# Changes to a minibinder against a Mumia polyketide cyclase

Target, the polyketide cyclase from Mumia (possibly one domain of it): MVAVSRTFTVDTPLPIVFAYLSDFTTTEQWDPGTVETTRLSGDGGVGTRYRNVSKFLGKSVELTYETTRLEPQAVFEVTGRNDSVTTQDHMVFAAVGEGTQVSYTADFAFHGVVGKIPDAVLRIPLERLAEKTVRTMRGTLDAL

Starting binder: ESPAARDLKRAMRDYADLYRELQPDEADAFADFFRFFEGGDGDGDFDFDDLDFDDDDFARIARPLRAATRRLRRAAQ

Structure prediction before any mutation:
Amino acid sequence: MVAVSRTFTVDTPLPIVFAYLSDFTTTEQWDPGTVETTRLSGDGGVGTRYRNVSKFLGKSVELTYETTRLEPQAVFEVTGRNDSVTTQDHMVFAAVGEGTQVSYTADFAFHGVVGKIPDAVLRIPLERLAEKTVRTMRGTLDAL
Amino acid sequence: ESPAARDLKRAMRDYADLYRELQPDEADAFADFFRFFEGGDGDGDFDFDDLDFDDDDFARIARPLRAATRRLRRAAQ
Repeated sequence: MVAVSRTFTVDTPLPIVFAYLSDFTTTEQWDPGTVETTRLSGDGGVGTRYRNVSKFLGKSVELTYETTRLEPQAVFEVTGRNDSVTTQDHMVFAAVGEGTQVSYTADFAFHGVVGKIPDAVLRIPLERLAEKTVRTMRGTLDAL
Repeated sequence: ESPAARDLKRAMRDYADLYRELQPDEADAFADFFRFFEGGDGDGDFDFDDLDFDDDDFARIARPLRAATRRLRRAAQ
């Protein structure tokens, strides 16, 4: 299991940031690796499912995501999985002045033989992905 | 491709080769995993451009990977 975490602030107000990020299809705009995210079922609440197609280090990866927590303007959490990996993306939101603080933790549990690669090796590309993602998220959120 | 990137690819192949030698029942799945990180058509190219890696990043990955290879080899003796 590898976890990466980032905390950042944006000038955009909390209700706008939360409404935007809690719609996981917006990963097409803010997640640099995402090619496509489509809602499969649900109304946006807990149990809502999405199909995500992403690229990571040149490879196409398809995951099914499900919203596992949604506390309005406070928490948004999805769990994604396929045969090779289970992920959890956990976002916590707080108002800071007229803007928003976002704390984003992504957990990765690799299955099978992949899980035998040392966490220290896997952490480095995942930390770089997190840095790139935060830069893009901040830009996208502040342009809303 | 920089010397540091080639060195990382060599370290990855060394780890995969040792794993294949020690765990033959899982070897094909493990080789497929490294192809997942190699990019496109499976000819051995690892695409670092998506993440803006530099030579320091390649060395930071290669070092612990070589340490893991040494530990795995030692445990097998």

All structures and binding effects described here were predicted by computation, and none was measured.

## Round 1

Y15F and F33Y together ranked worse than the starting design, which remained the incumbent. In the binder's first helix, Tyr15 had hydrogen-bonded to the backbone of target Lys116; in its second, Phe33 had rested against target Val114 and Ile117. The changes removed a hydrogen-bonding hydroxyl and added another beside nonpolar side chains. Either could explain why no reliable pose emerged.

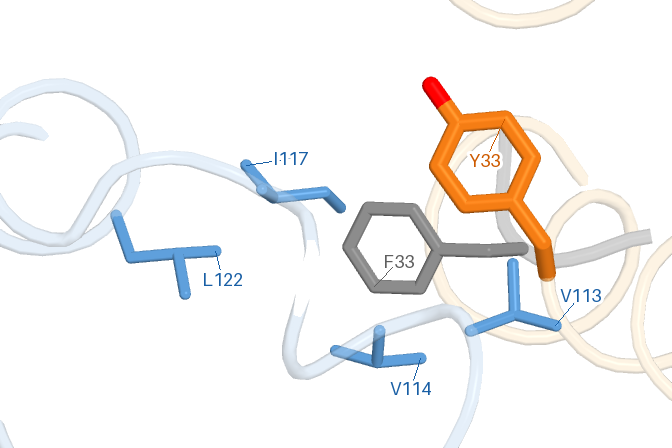
F33Y near target Val113, Val114, Ile117 and Leu122, with the old side chain gray, the new one orange and target residues blue. Throughout, dashed lines are the polar contacts of just the one model drawn; a bond that most other predictions lack is treated as absent in the text.

## Round 2

F33R, F53M and A59E ranked better and were carried forward. Arg33 gave up the phenylalanine's packing and only grazed target Ser84. Met53, in the binder's loop, preserved the contacts with target Pro125 and Arg128, while Glu59, in the third helix, had no consistent partner. Binder Asp57 and Ile61 newly reached target Ile124 and Pro125, respectively. The gain could not be assigned to one change.

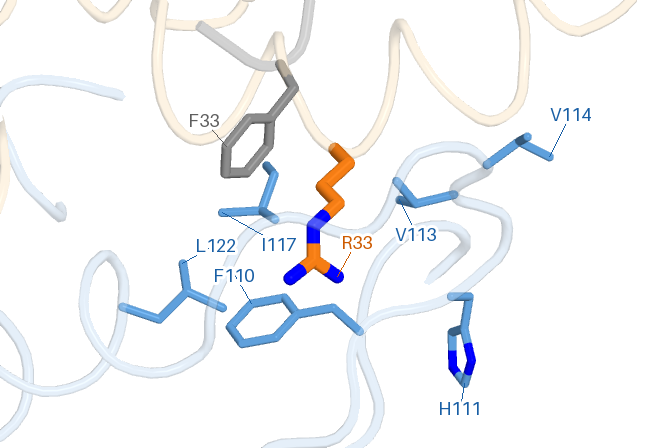
F33R beside target Val113, Val114, Ile117 and Leu122.

## Round 3

With I61F, the design ranked worse and the incumbent stayed. Ile61, in the binder's third helix, had lain against target Val121, Ile124 and Pro125. The variant could not be placed with confidence, perhaps because a rigid aromatic ring fitted this nonpolar surface less well than compact isoleucine.

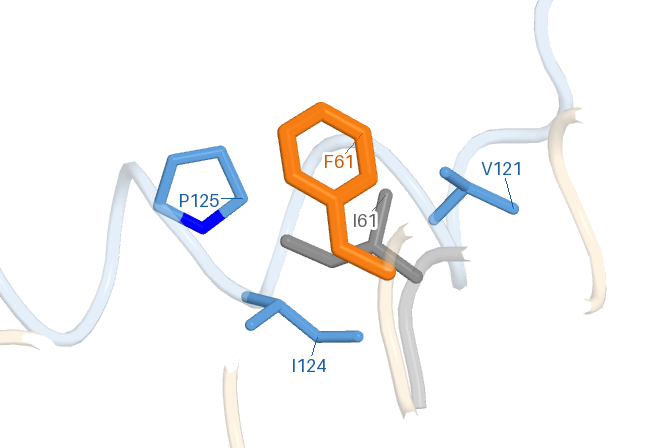
I61F with target Val121, Ile124 and Pro125.

## Round 4

M53Q ranked far worse and was discarded. Binder Met53 had covered target Pro125 and Arg128, whereas the glutamine variant had no dependable pose. The two side chains are similar in length, so the polar amide was the likelier problem at a site that had accommodated both phenylalanine and methionine.

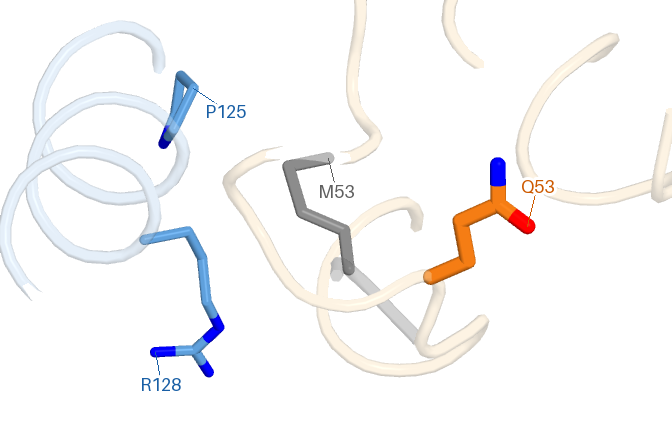
M53Q laid onto the earlier pose, beside target Pro125 and Arg128.

## Round 5

The combination of Y19E, L51K and L65P ranked far worse and was not kept. Its placement was uncertain. Binder Leu51 had packed against target Pro125 and Leu129, poor partners for a charged lysine. Binder Tyr19 and Leu65 had only brushed target Val113 and Val121, respectively, but proline at 65 may also have disrupted the third helix.

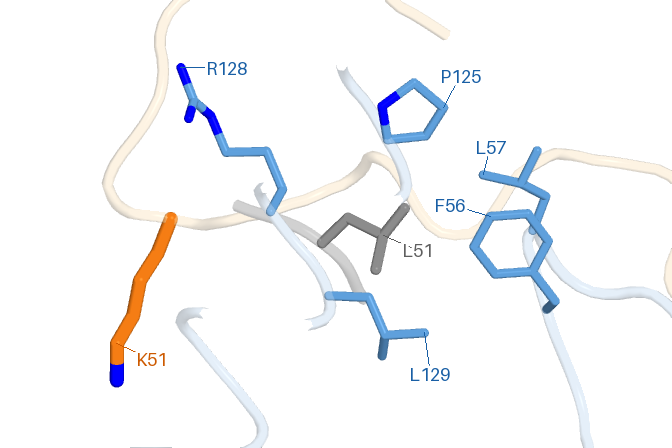
L51K laid onto the earlier pose, among target Phe56, Leu57, Pro125, Arg128 and Leu129.

## Round 6

Y19F alone ranked better, giving a new incumbent. Where the binder's first-helix tyrosine had skimmed target Val113, phenylalanine packed against target Lys116. Losing the hydroxyl plausibly let the ring settle against the nonpolar part of that lysine. Neighboring binder Tyr15 exchanged its contact with target Ile117 for Pro118, and binder Phe46 reached target Val121.

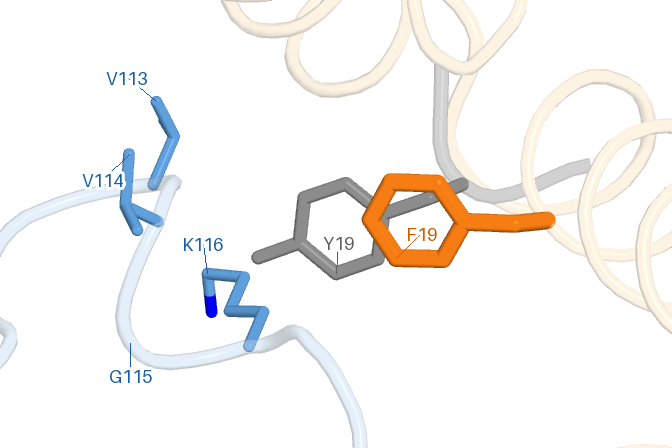
Y19F beside target Val113, Val114, Gly115 and Lys116.

## Round 7

I61L with P64E ranked about level with the incumbent, which was retained. Leu61 still touched target Val121 and Ile124 but lost the isoleucine's contacts with Ala120 and Pro125. A helical turn away, Glu64 kept the proline's contact with target Ala120 and added Val121, possibly offsetting that loss.

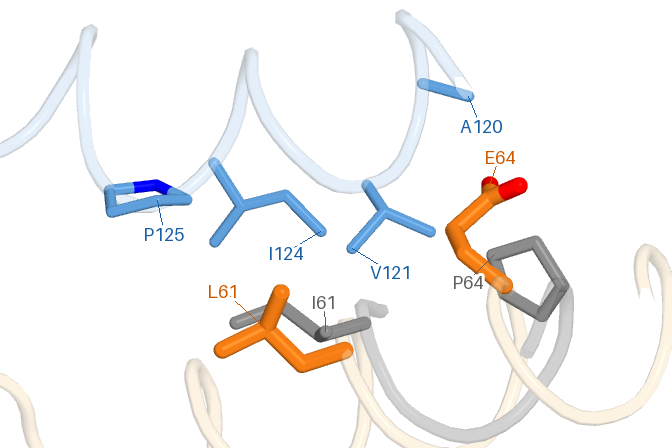
I61L and P64E against target Ala120, Val121, Ile124 and Pro125.

## Round 8

On its own, I61L ranked far worse and was dropped. No trustworthy pose replaced the one in which binder Ile61 spanned target Ala120, Val121, Ile124 and Pro125. Leucine matches isoleucine in size but branches differently, so shape appeared to matter. Comparison with round 7 suggested that Glu64 had compensated for the leucine.

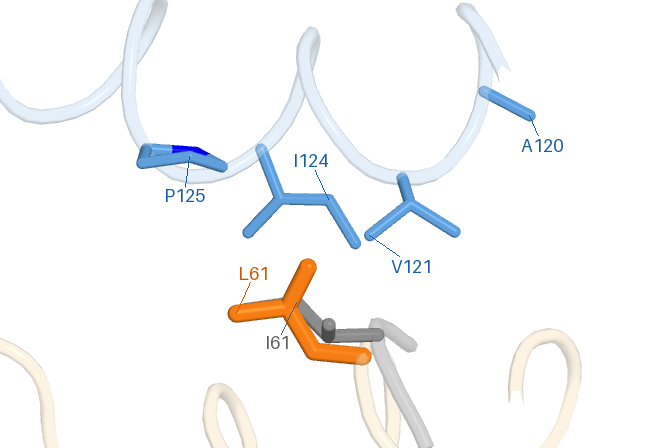
I61L near target Ala120, Val121, Ile124 and Pro125.

## Round 9

P64E alone made no appreciable difference to the ranking and was not adopted. Binder Glu64 again reached target Ala120 and Val121, presumably through its methylene groups. Binder Ala29 and Phe30 gained packing, but Phe46, Leu51 and Asp57 lost contact with target Val121, Arg128 and Ile124, respectively. The gains and losses may have cancelled.

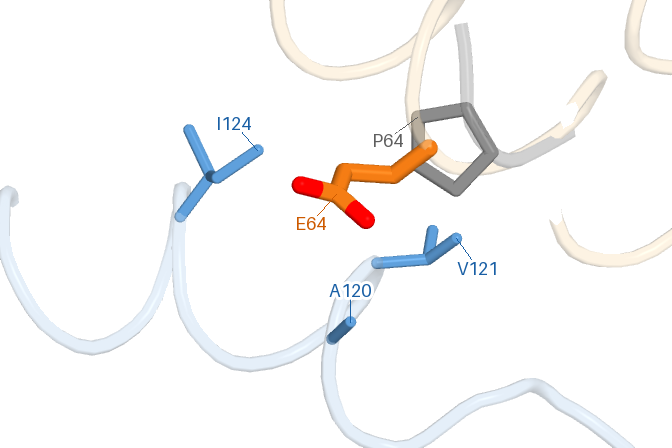
P64E beside target Ala120, Val121 and Ile124.

## Round 10

F19Y, F30I and R33F ranked far worse, leaving the incumbent in place. The pose shifted: Tyr19 met target Lys116 only faintly, and Ile30, in the second helix, kept target Val113 and Ile117 but lost Val114. Phe33 packed against target Ile117 and Leu122, more than arginine had managed, yet this did not rescue the design. Reversing the favorable Y19F change probably contributed to the decline.

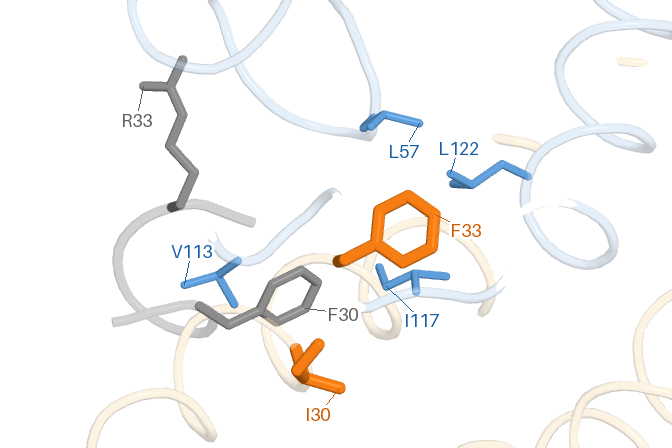
R33F and F30I near target Leu57, Val113, Ile117 and Leu122, with the old binder laid onto the new pose.

## Round 11

A29E left the ranking essentially unchanged, so the incumbent stood. In the binder's second helix, the longer glutamate packed against target Val113, which alanine had scarcely reached. Valine offers a carboxylate no polar partner, which may have limited the contact's value.

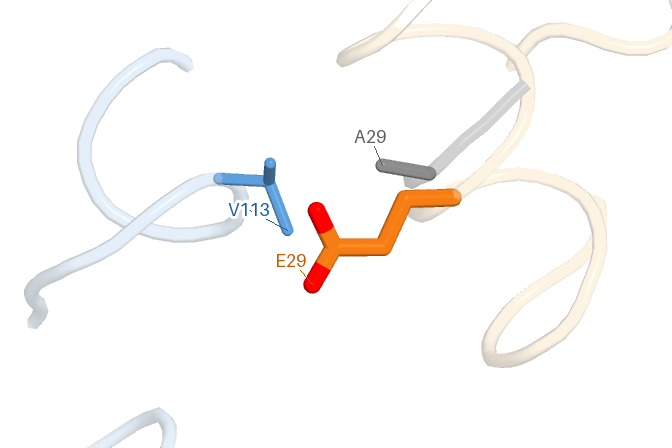
A29E next to target Val113.

## Round 12

Paired, F30L and I61L ranked far worse and were set aside. Binder Phe30 had covered target Val113, Val114 and Ile117, and Ile61 the patch from target Ala120 to Pro125; the variant had no credible pose. Because I61L alone had fared similarly, the cost of shrinking residue 30 remained unknown.

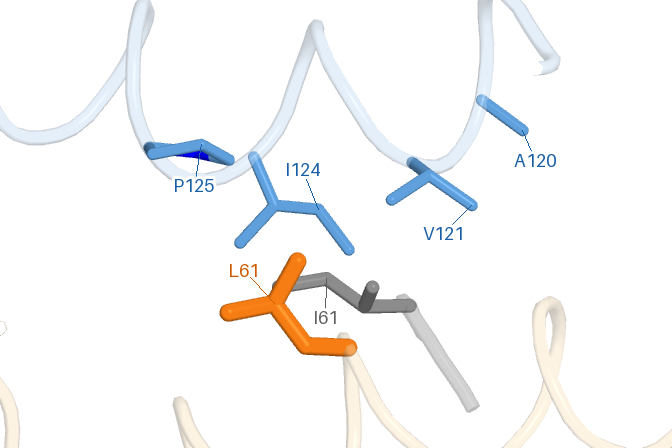
I61L alongside target Ala120, Val121, Ile124 and Pro125.

## Round 13

F46L, L51M and P64Q ranked worse and did not displace the incumbent. In the binder's loop, Leu46 retained target Leu57 but lost Lys59 and Val121. Met51 kept target Pro125 and Leu129 while trading Arg128 for Phe56 and Leu57. Gln64, like glutamate, touched target Ala120 and Val121. Binder Ile61 also lost its packing against target Val121 and Pro125, which may have outweighed the new contacts.

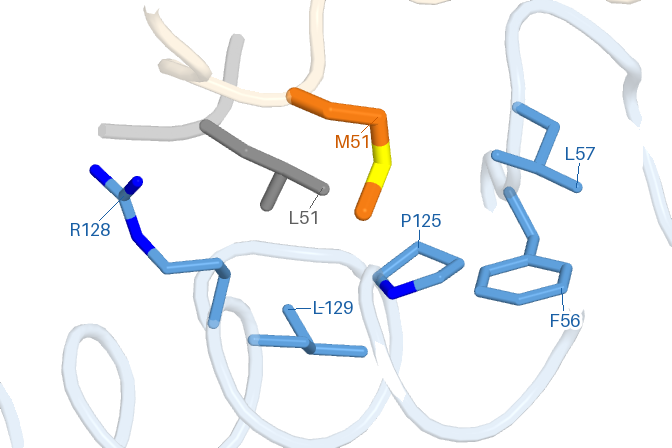
L51M among target Phe56, Leu57, Pro125, Arg128 and Leu129.

## Round 14

A variant carrying Y15E, F19Y and D45E ranked far worse and was abandoned. Its pose was unresolved. Binder Tyr15 had hydrogen-bonded to the backbone of target Lys116 and packed against Pro118, roles that glutamate is poorly equipped to fill. F19Y again reversed an earlier gain. Asp45, in the loop, had bonded to target Lys59 through the backbone, making that conservative change a less obvious cause.

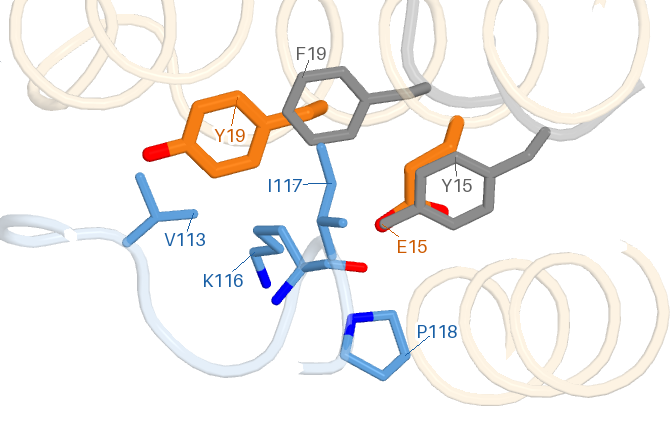
Y15E and F19Y near target Val113, Lys116, Ile117 and Pro118.

## Round 15

Together, A29E and P64E ranked better and entered the incumbent, although each had been neutral alone. As before, Glu29 lay against target Val113, and Glu64 against target Ala120 and Val121. Binder Phe30 gained target Lys116 and binder Phe36 gained target Leu57 and Ile117, while binder Phe46 lost target Leu57 and Val121. Closer seating of the second helix may have helped, but the contacts did not show why both changes were needed.

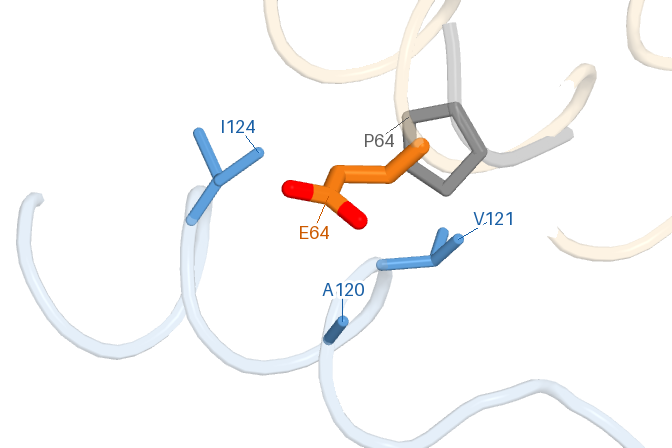
P64E with target Ala120, Val121 and Ile124.

## Round 16

F48P and D52G, both in the binder's loop, ranked better and were kept. Residue 48 made no lasting target contact before or after. Gly52 forfeited the aspartate's salt bridge to target Arg135 and only grazed Arg128, and binder Asp50 lost its salt bridge to target Lys55. Meanwhile, binder Phe46 regained target Leu57 and binder Asp57 regained target Ile124. Proline restricts a backbone and glycine frees it, so a better loop conformation was a plausible explanation.

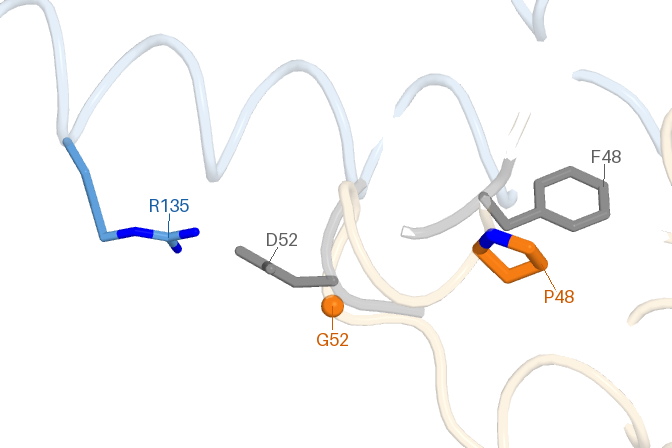
D52G and F48P, shown with target Arg135.

## The resulting design and the target's preferences

The best design carried Y19F, A29E, F33R, F48P, D52G, F53M, A59E and P64E. It ranked far better than the start, and its interface was predicted with confidence.

Final binder: ESPAARDLKRAMRDYADLFRELQPDEADEFADRFRFFEGGDGDGDFDPDDLGMDDDDFERIARELRAATRRLRRAAQ

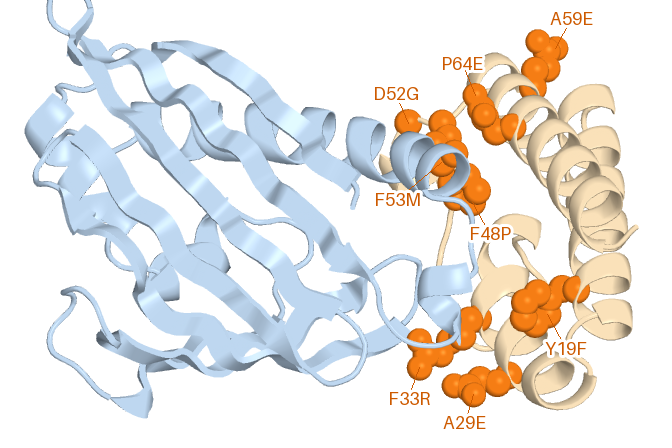
The final complex, with the target pale blue, the binder pale orange and side chains that differ from the start as orange spheres.

The predictions favored nonpolar packing along the target's largely helical stretch from Val113 to Leu129. At one end, they favored binder Tyr15, hydrogen-bonded to the backbone of target Lys116, and the aromatic rings of Phe19 and Phe30 against target Val113, Lys116 and Ile117. Farther along, they favored isoleucine at binder position 61 against target Ile124, and hydrophobic Leu51 and Met53 over target Pro125. Binder Phe36 and Phe46 covered target Leu57. Acidic residues complemented this surface, with binder Glu26 paired to target Lys116 and binder Asp54 and Asp57 to target Arg128, although those side chains were never varied. Glutamates at binder positions 29 and 64 helped only jointly, and Arg33, Pro48 and Gly52 were favored only within groups of changes.

The clearest things to avoid, each supported by a single change, were polar glutamine at binder position 53, tyrosine instead of phenylalanine at 19, and phenylalanine at 61, or leucine there without Glu64. Charge at 15, 19 or 51, proline at 65 and smaller side chains at 30 or 46 appeared only in combinations that ranked worse, so the predictions argued against them less firmly.